The binder, a nanobody, covers a largely polar patch of loops and neighbouring helices on a tautomerase cis-CaaD-like domain-containing protein from Panagrolaimus sp. ES5. All structures here are computed models, and all binding outcomes are predictions drawn from them.

Target: MPFHRFYHSPGQFSKEDKQKLSEAITQLYIEAANLPAFYVVVQFIPIEENNFMVGSKSTNNFVRISIQHIARGFESYEQSKGFFKKYESILEPFIKDRGLDWEVEIEQIDRNLCHENGLSLPPSGSDAEKEWVRLNKAVPY

Starting binder: QVQLQESGGGLVQAGGSLRLSCAASGNTSGVYLDGWYRQAPGKEREFVAAIYKNDTINYADSVKGRFTISRDNAKNTVYLQMNSLKPEDTAVYYCASIKNGYWGQGTQVTVSS

A model of the two together, with the target as the first chain:
């Protein structure tokens, strides 16, 4: 459900980098919302330099990050600033500290338009959601 | 205008070693050398190694443990020590300034069996 796509140049992230980023991002949502871990999906999409333009110029130094959130959006700009601060601190050793530029954007989708293994999402805080957390998988409810 | 020039390529037998160097020339103010790429005939250019601004180092899996990237900031030079070379390492090797988008002209490395 939290879906993070990293569009990047080939070789910008090692296997270790990808694992550490995925773990930190997953932990962010577990701590904030106690989501089942399997809800958090992180993908790394390498884009060859001739296919990646910023300001009409090819680049090897830019990371574009698209985030899809399901359920509620931010209720205020201040709440979204809190998320970006936490999220971008996770990114810092992998992107900012390496001298790379980046852009993060977030889009919301309707939770009623998301299925896990053919199942509708259980309501937040329900016994079914707690069972999905415990099992770390979607089960009928 | 900035020029990146690789050196140290050549012909070497399998199991041998080479050390590549890359130096920036011209108006190098703000130029930062941090990466090596390679291109074999008929293949796309592939990542080999990077050393980032914070000294974090990444290697392609195919070269990890055999190649070592290093940098001398005082000389504005980046190096690639290549040990235990294999025929599969045969390629033109390019240095790069990833942040600045500059590429070198390339140096041929040929590993004979």
């Amino acid at each position: 459900m939290p879906f993070h796509r990293f569009y990047h140049s080939p070789g910008q992230f090692s296997k270790e980098d990808k694992q550490k980023l995925s773990e930190a991002i997953t932990q962010l949502y577990i701590e904030a919302a106690n989501l089942p871990a399997f809800y958090v999906v992180v993908q790394f999409i390498p884009i060859e330099e001739n296919n990646f333009m910023v300001g009409s110029k090819s680049t090897n130094n830019f990371v574009r990050i698209s985030i899809q959130h399901i359920a509620r959006g931010f209720e205020s700009y201040e709440q979204s600033k809190g998320f970006f601060k936490k999220y971008e601190s996770i990114l810092e050793p992998f992107i900012k500290d390496r001298g790379l530029d980046w852009e993060v954007e977030i889009e919301q989708i309707d939770r009623n338009l998301c299925h896990e293994n053919g199942l509708s999402l259980p309501p937040s805080g329900s016994d079914a959601e707690k069972e999905w957390v415990r099992l770390n998988k979607a089960v009928p409810y | 205008q900035v020029q990146l020039q690789e050196s140290g390529g050549g012909l070497v037998q399998a199991g041998g070693s080479l050390r590549l160097s890359c130096a920036a020339s011209g108006n190098t103010s703000g130029v930062y050398l941090d990466g090596w790429y390679r291109q074999a005939p008929g293949k796309e250019r592939e990542f080999v190694a990077a050393i980032y601004k914070n000294d974090t180092i990444n290697y392609a899996d195919s070269v990890k443990g055999r190649f070592t990237i290093s940098r001398d900031n005082a000389k504005n030079t980046v190096y690639l020590q290549m040990n235990s070379l294999k025929p599969e390492d045969t390629a033109v090797y390019y240095c790069a300034s990833i942040k600045n988008g500059y590429w070198g002209q390339g140096t041929q490395v040929t590993v004979s069996s």

Numbering is sequential along each chain, with no antibody scheme. Each variant changes the binder and is compared with the reference, the best design so far.

Problem: Binder Tyr52, in CDR2, hydrogen-bonds to the backbone of target Gly11 and Gln12 and rests against Gln12 and Arg98. Would skipping Y52F mean missing a better predicted binder?

Solution: Yes, predicted binding improves greatly, and this becomes the reference. Phe52 loses the hydrogen bonds but keeps the packing, while binder Phe47 gains target Pro10. The hydroxyl may cost more to strip of water than its bonds repay.

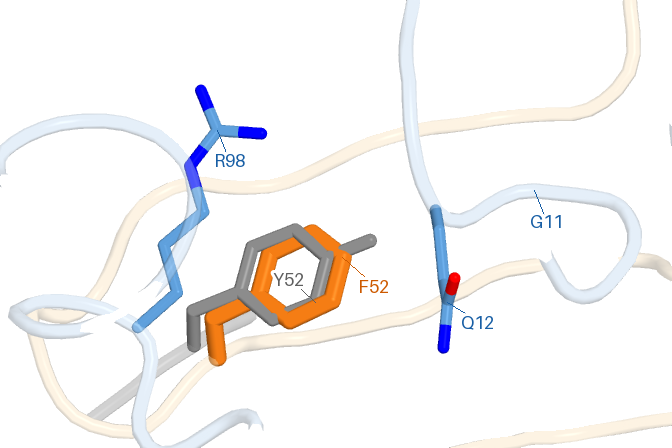
Y52F beside target Gly11, Gln12 and Arg98, with the old side chain gray, the new one orange and target residues blue. These views use one predicted model apiece and draw its polar contacts as dashes; the text follows the consensus of the predictions, so the two can differ.

Problem: Binder Tyr32, in CDR1, has no lasting contact with the target. Good or bad for predicted binding: Y32R?

Solution: Good, and it is carried forward. Arg32 only grazes target Asn61, Arg98 and Gly99, too lightly to explain the gain.

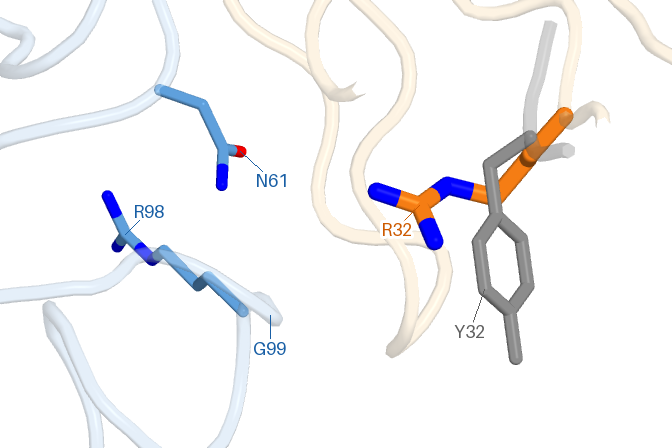
Y32R with target Asn61, Arg98 and Gly99.

Problem: Binder Lys99, in CDR3, lies against target Asn61. Is K99S expected to make the binder stickier?

Solution: No, less sticky in the model. Ser99 hydrogen-bonds to Asn61 through the backbone, but binder Lys53 loses its backbone bond to target Arg98. Lysine's reach or charge may matter.

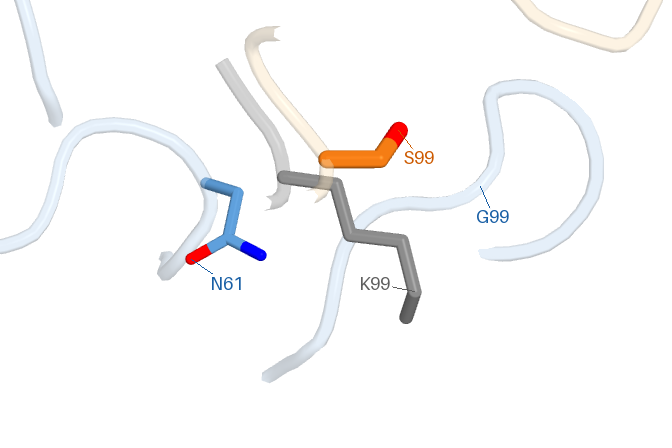
K99S with target Asn61 and Gly99.

Problem: Binder Asn54, in CDR2, nestles against target Asp97 and Arg98. Does N54Q push predicted affinity up or down?

Solution: Far down. The binder shifts, Gln54 finds no stable partner, and binder Lys53 loses its backbone bond to target Arg98 and its contact with Gly99. Even one extra methylene seems too much here.

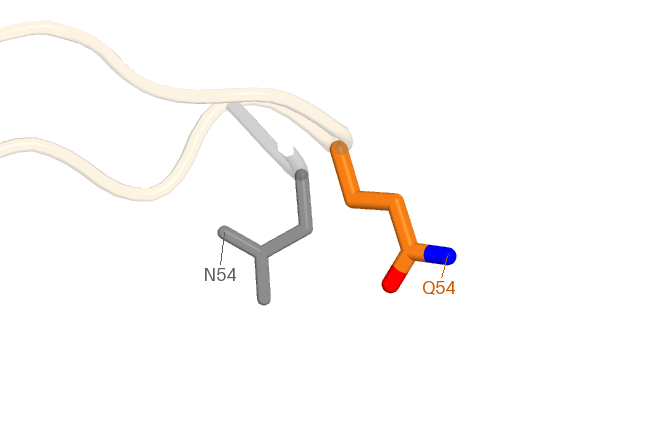
N54Q, with the old binder laid onto the new pose and no target residue near enough to draw.

Problem: Binder Ile98, in CDR3, touches target Asn60 and Asn61. Would dropping I98R cost us a better predicted binder?

Solution: Yes, modelled binding improves, so it joins the reference. Binder Arg98 touches just Asn60, while binder Phe52 gains target Leu100. A long, flexible, charged side chain may suit this polar loop better than a branched hydrocarbon.

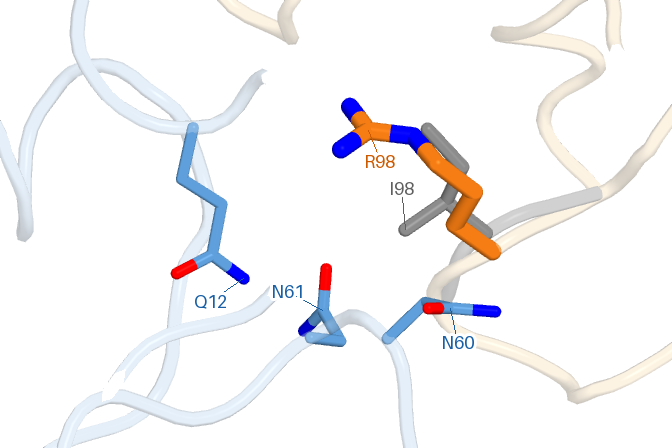
I98R with target Gln12, Asn60 and Asn61.

Problem: Binder Phe52 now sits against target Gln12, Arg98 and Leu100. Is the reversal F52Y good or bad for predicted binding?

Solution: Very bad. Tyrosine keeps those contacts and restores the hydrogen bonds to the Gly11 and Gln12 backbone, which again suggests that the hydroxyl is a net burden.

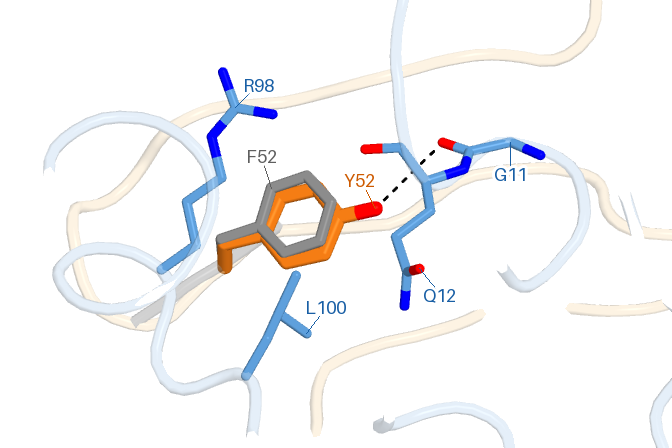
F52Y with target Gly11, Gln12, Arg98 and Leu100.

Problem: Binder Asn54 touches target Asp97 and Arg98, and now shares a backbone hydrogen bond with Asp97. Should we expect N54M to make the binder stickier?

Solution: No, it is predicted to be much less sticky. Met54 still touches Asp97 but loses the bond and target Arg98, and binder Arg98 leaves target Asn60. A longer side chain may again disturb the close fit of the loop.

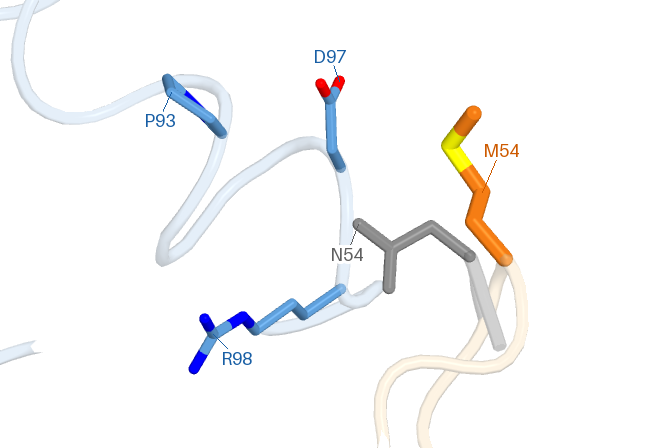
N54M with target Pro93, Asp97 and Arg98.

Problem: Binder Asn58, in CDR2, hydrogen-bonds to the backbone of target Gly11 and Gln12. Which way does N58F move predicted affinity?

Solution: Down. Phe58 spreads over target Gly11, Gln12, Phe13 and Ser14, but the bonds vanish and binder Thr56 loses target Arg98. Broader packing and new polar contacts elsewhere apparently cannot replace the amide's pairing with the backbone.

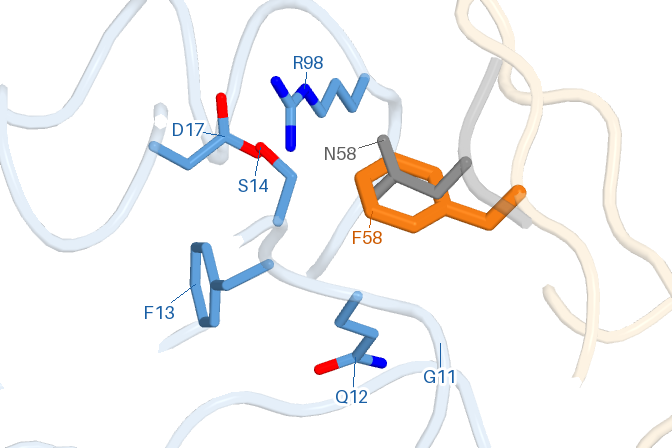
N58F with target Gly11 through Ser14, Asp17 and Arg98.

Problem: Binder Arg98 leans on target Asn60. If we pass over R98H, do we miss a better predicted binder?

Solution: No, computed binding declines. His98 merely brushes target Asn61, and binder Asn54 loses its backbone bond to target Asp97. Like isoleucine, histidine lacks arginine's reach and dependable charge, which may be the reason.

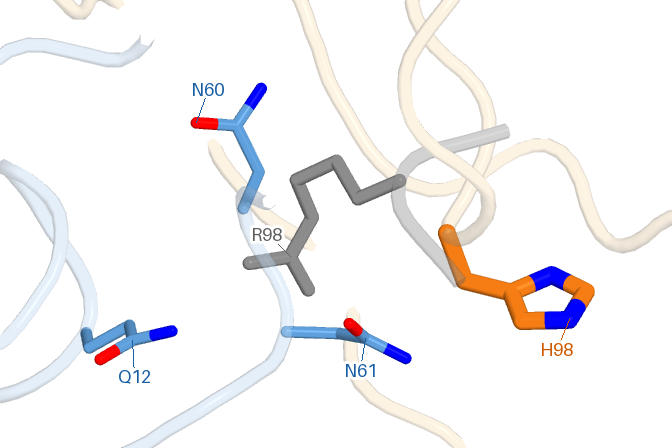
R98H with target Gln12, Asn60 and Asn61.

Problem: Binder Asn58 still pairs with the backbone of target Gly11 and Gln12. Good or bad for predicted binding: N58D?

Solution: Very bad. The model finds no reliable placement for the binder, so contacts cannot be read. Aspartate keeps the size but cannot donate side-chain hydrogen bonds, and nearby target Asp17 might repel it.

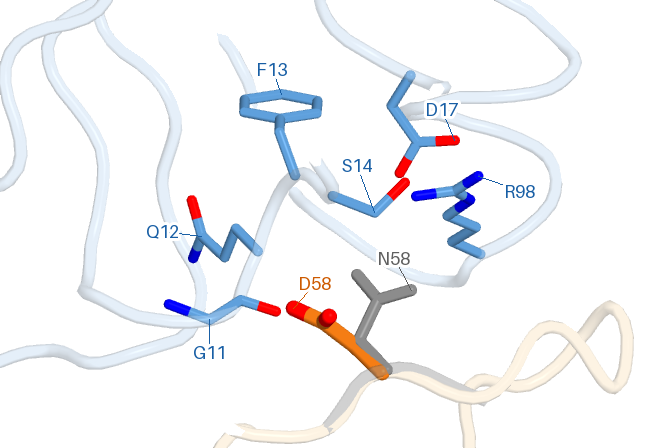
N58D laid onto the earlier design's pose, with target Gly11 through Ser14, Asp17 and Arg98.

Problem: The ring of binder Phe52 contacts target Gln12, Arg98 and Leu100. Is F52Q predicted to make the binder stickier?

Solution: No, the prediction is less sticky. Gln52 hydrogen-bonds to Gln12 and keeps target Arg98 but loses Leu100. Binder Arg98 also bonds to Gln12, and binder Lys99 forms a salt bridge with target Asp101. As with tyrosine, added polarity at 52 seems a poor trade.

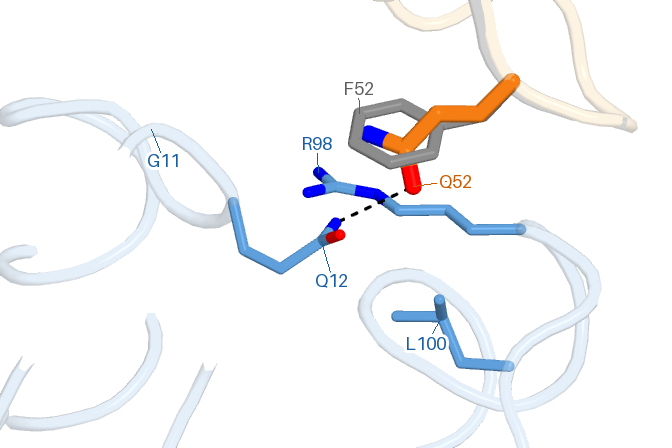
F52Q with target Gly11, Gln12, Arg98 and Leu100.

Problem: Binder Lys99 rests on target Asn61. Does K99Y raise or lower predicted affinity?

Solution: It lowers it. Tyr99 touches Asn61 too, so the contacts offer no explanation. Both serine and tyrosine remove a positive charge near target Asp101, a possible common cause.

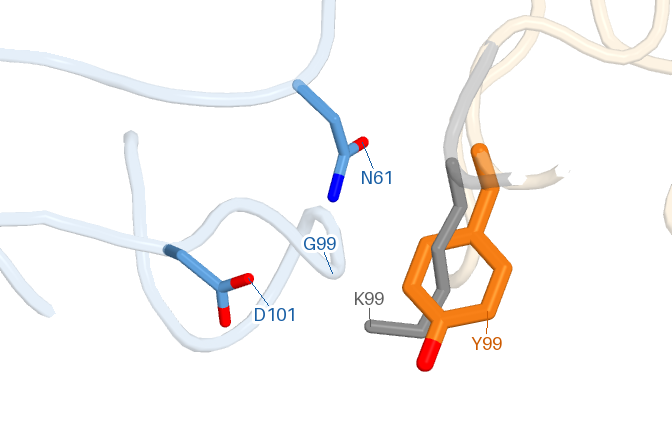
K99Y with target Asn61, Gly99 and Asp101.

Problem: Binder Lys53, in CDR2, shares a backbone hydrogen bond with target Arg98 and lies along that residue and Gly99. Would leaving out K53W forfeit a better predicted binder?

Solution: No, predicted binding falls sharply, and the binder's position becomes uncertain. The bulky indole may keep the backbones from meeting, though the lost charge could also matter.

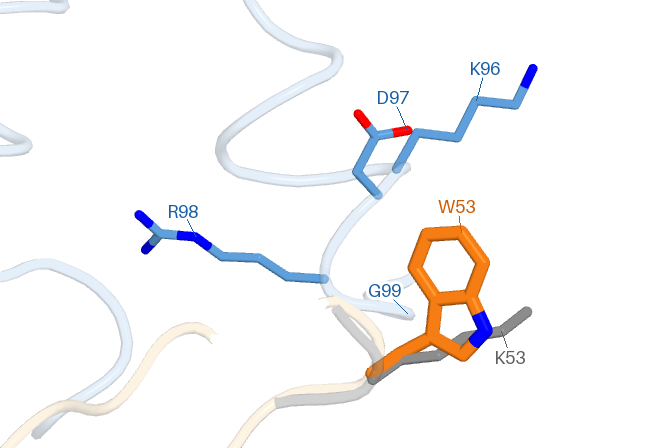
K53W laid onto the earlier design's pose, with target Lys96, Asp97, Arg98 and Gly99.

Problem: Binder Asn54 meets target Asp97 backbone to backbone and also touches target Arg98. Is N54K good or bad for predicted binding?

Solution: Very bad. Lys54 forms a salt bridge with Asp97, but the backbone bond goes, as do binder Lys53's bond and Thr56's contact with target Arg98. As with glutamine and methionine, extra length probably spoils the fit, despite the matching charge.

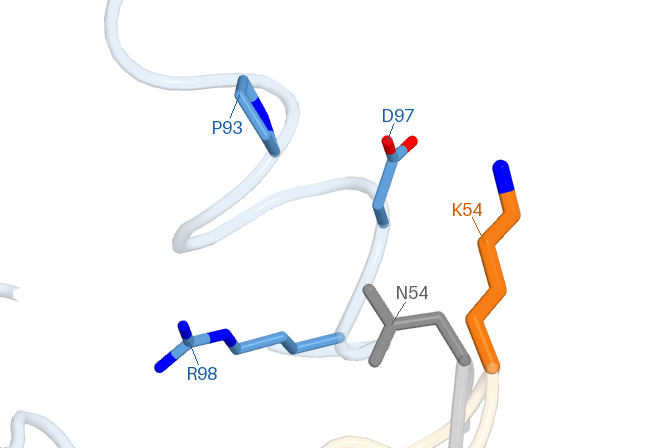
N54K with target Pro93, Asp97 and Arg98.

Problem: Binder Asn100, in CDR3, makes no persistent target contact. Is N100Q expected to make the binder stickier?

Solution: No, predicted binding is about the same, and the reference stands. Gln100 also stays clear of the target, which probably explains the tolerance. A salt bridge appears between binder Lys99 and target Asp101 without evident benefit.

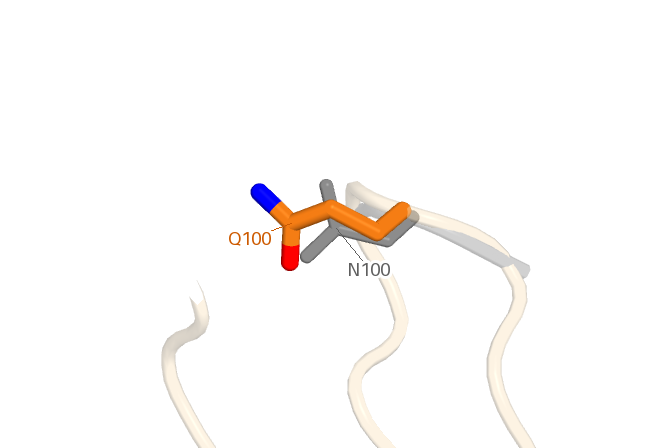
N100Q, with no target residue near enough to draw.

Problem: Binder Asn58 holds the backbone of target Gly11 and Gln12 by hydrogen bonds. Does N58K send predicted affinity up or down?

Solution: Far down, with no trustworthy pose to inspect. Since either charge and an aromatic ring all fare worse, this spot seems to call for a short, neutral amide.

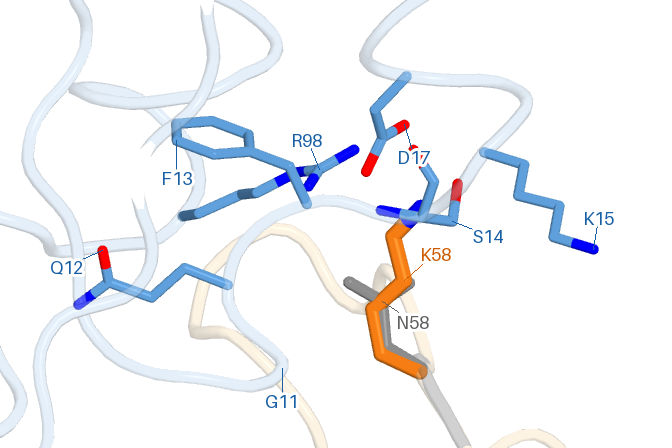
N58K laid onto the earlier design's pose, with target Gly11 through Lys15, Asp17 and Arg98.

The best design carries Y32R+Y52F+I98R. It is predicted to bind far better than the starting binder, with a confidently modelled interface.

Final binder: QVQLQESGGGLVQAGGSLRLSCAASGNTSGVRLDGWYRQAPGKEREFVAAIFKNDTINYADSVKGRFTISRDNAKNTVYLQMNSLKPEDTAVYYCASRKNGYWGQGTQVTVSS

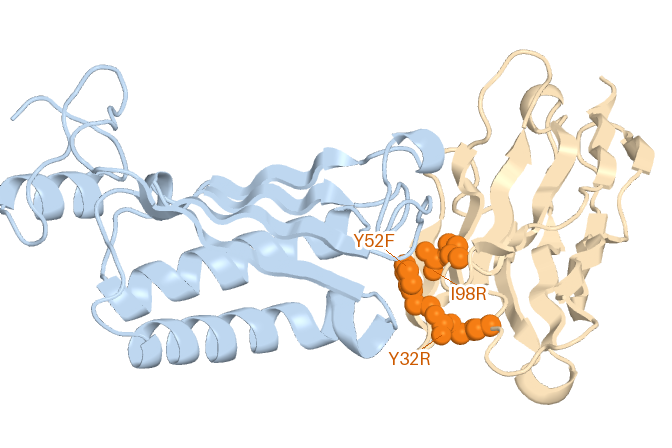
The final complex, with the target pale blue, the binder pale orange and side chains that differ from the start as orange spheres.

The predictions favor an interface centred on CDR2. They prefer a nonpolar ring, Phe52, against target Gln12, Arg98 and Leu100. Binder Lys53 and Asn54 should keep their backbone bonds to target Arg98 and Asp97, respectively, and binder Asn58 its neutral amide beside target Gly11 and Gln12. Near target Asn60 and Asn61, they favor long, positive side chains: the binder's Arg32, Arg98 and Lys99. Framework contacts, untested here, complete the modelled interface, with binder Phe47 on target Pro10 and Gly11, and binder Arg45 and Trp103 at target Glu49.

The predictions argue against polar groups at binder position 52, tryptophan at 53, longer side chains at 54, charge or a large ring at 58, and giving up the positive residues at 98 and 99. On this surface, a new hydrogen bond or salt bridge does not by itself signal better predicted binding.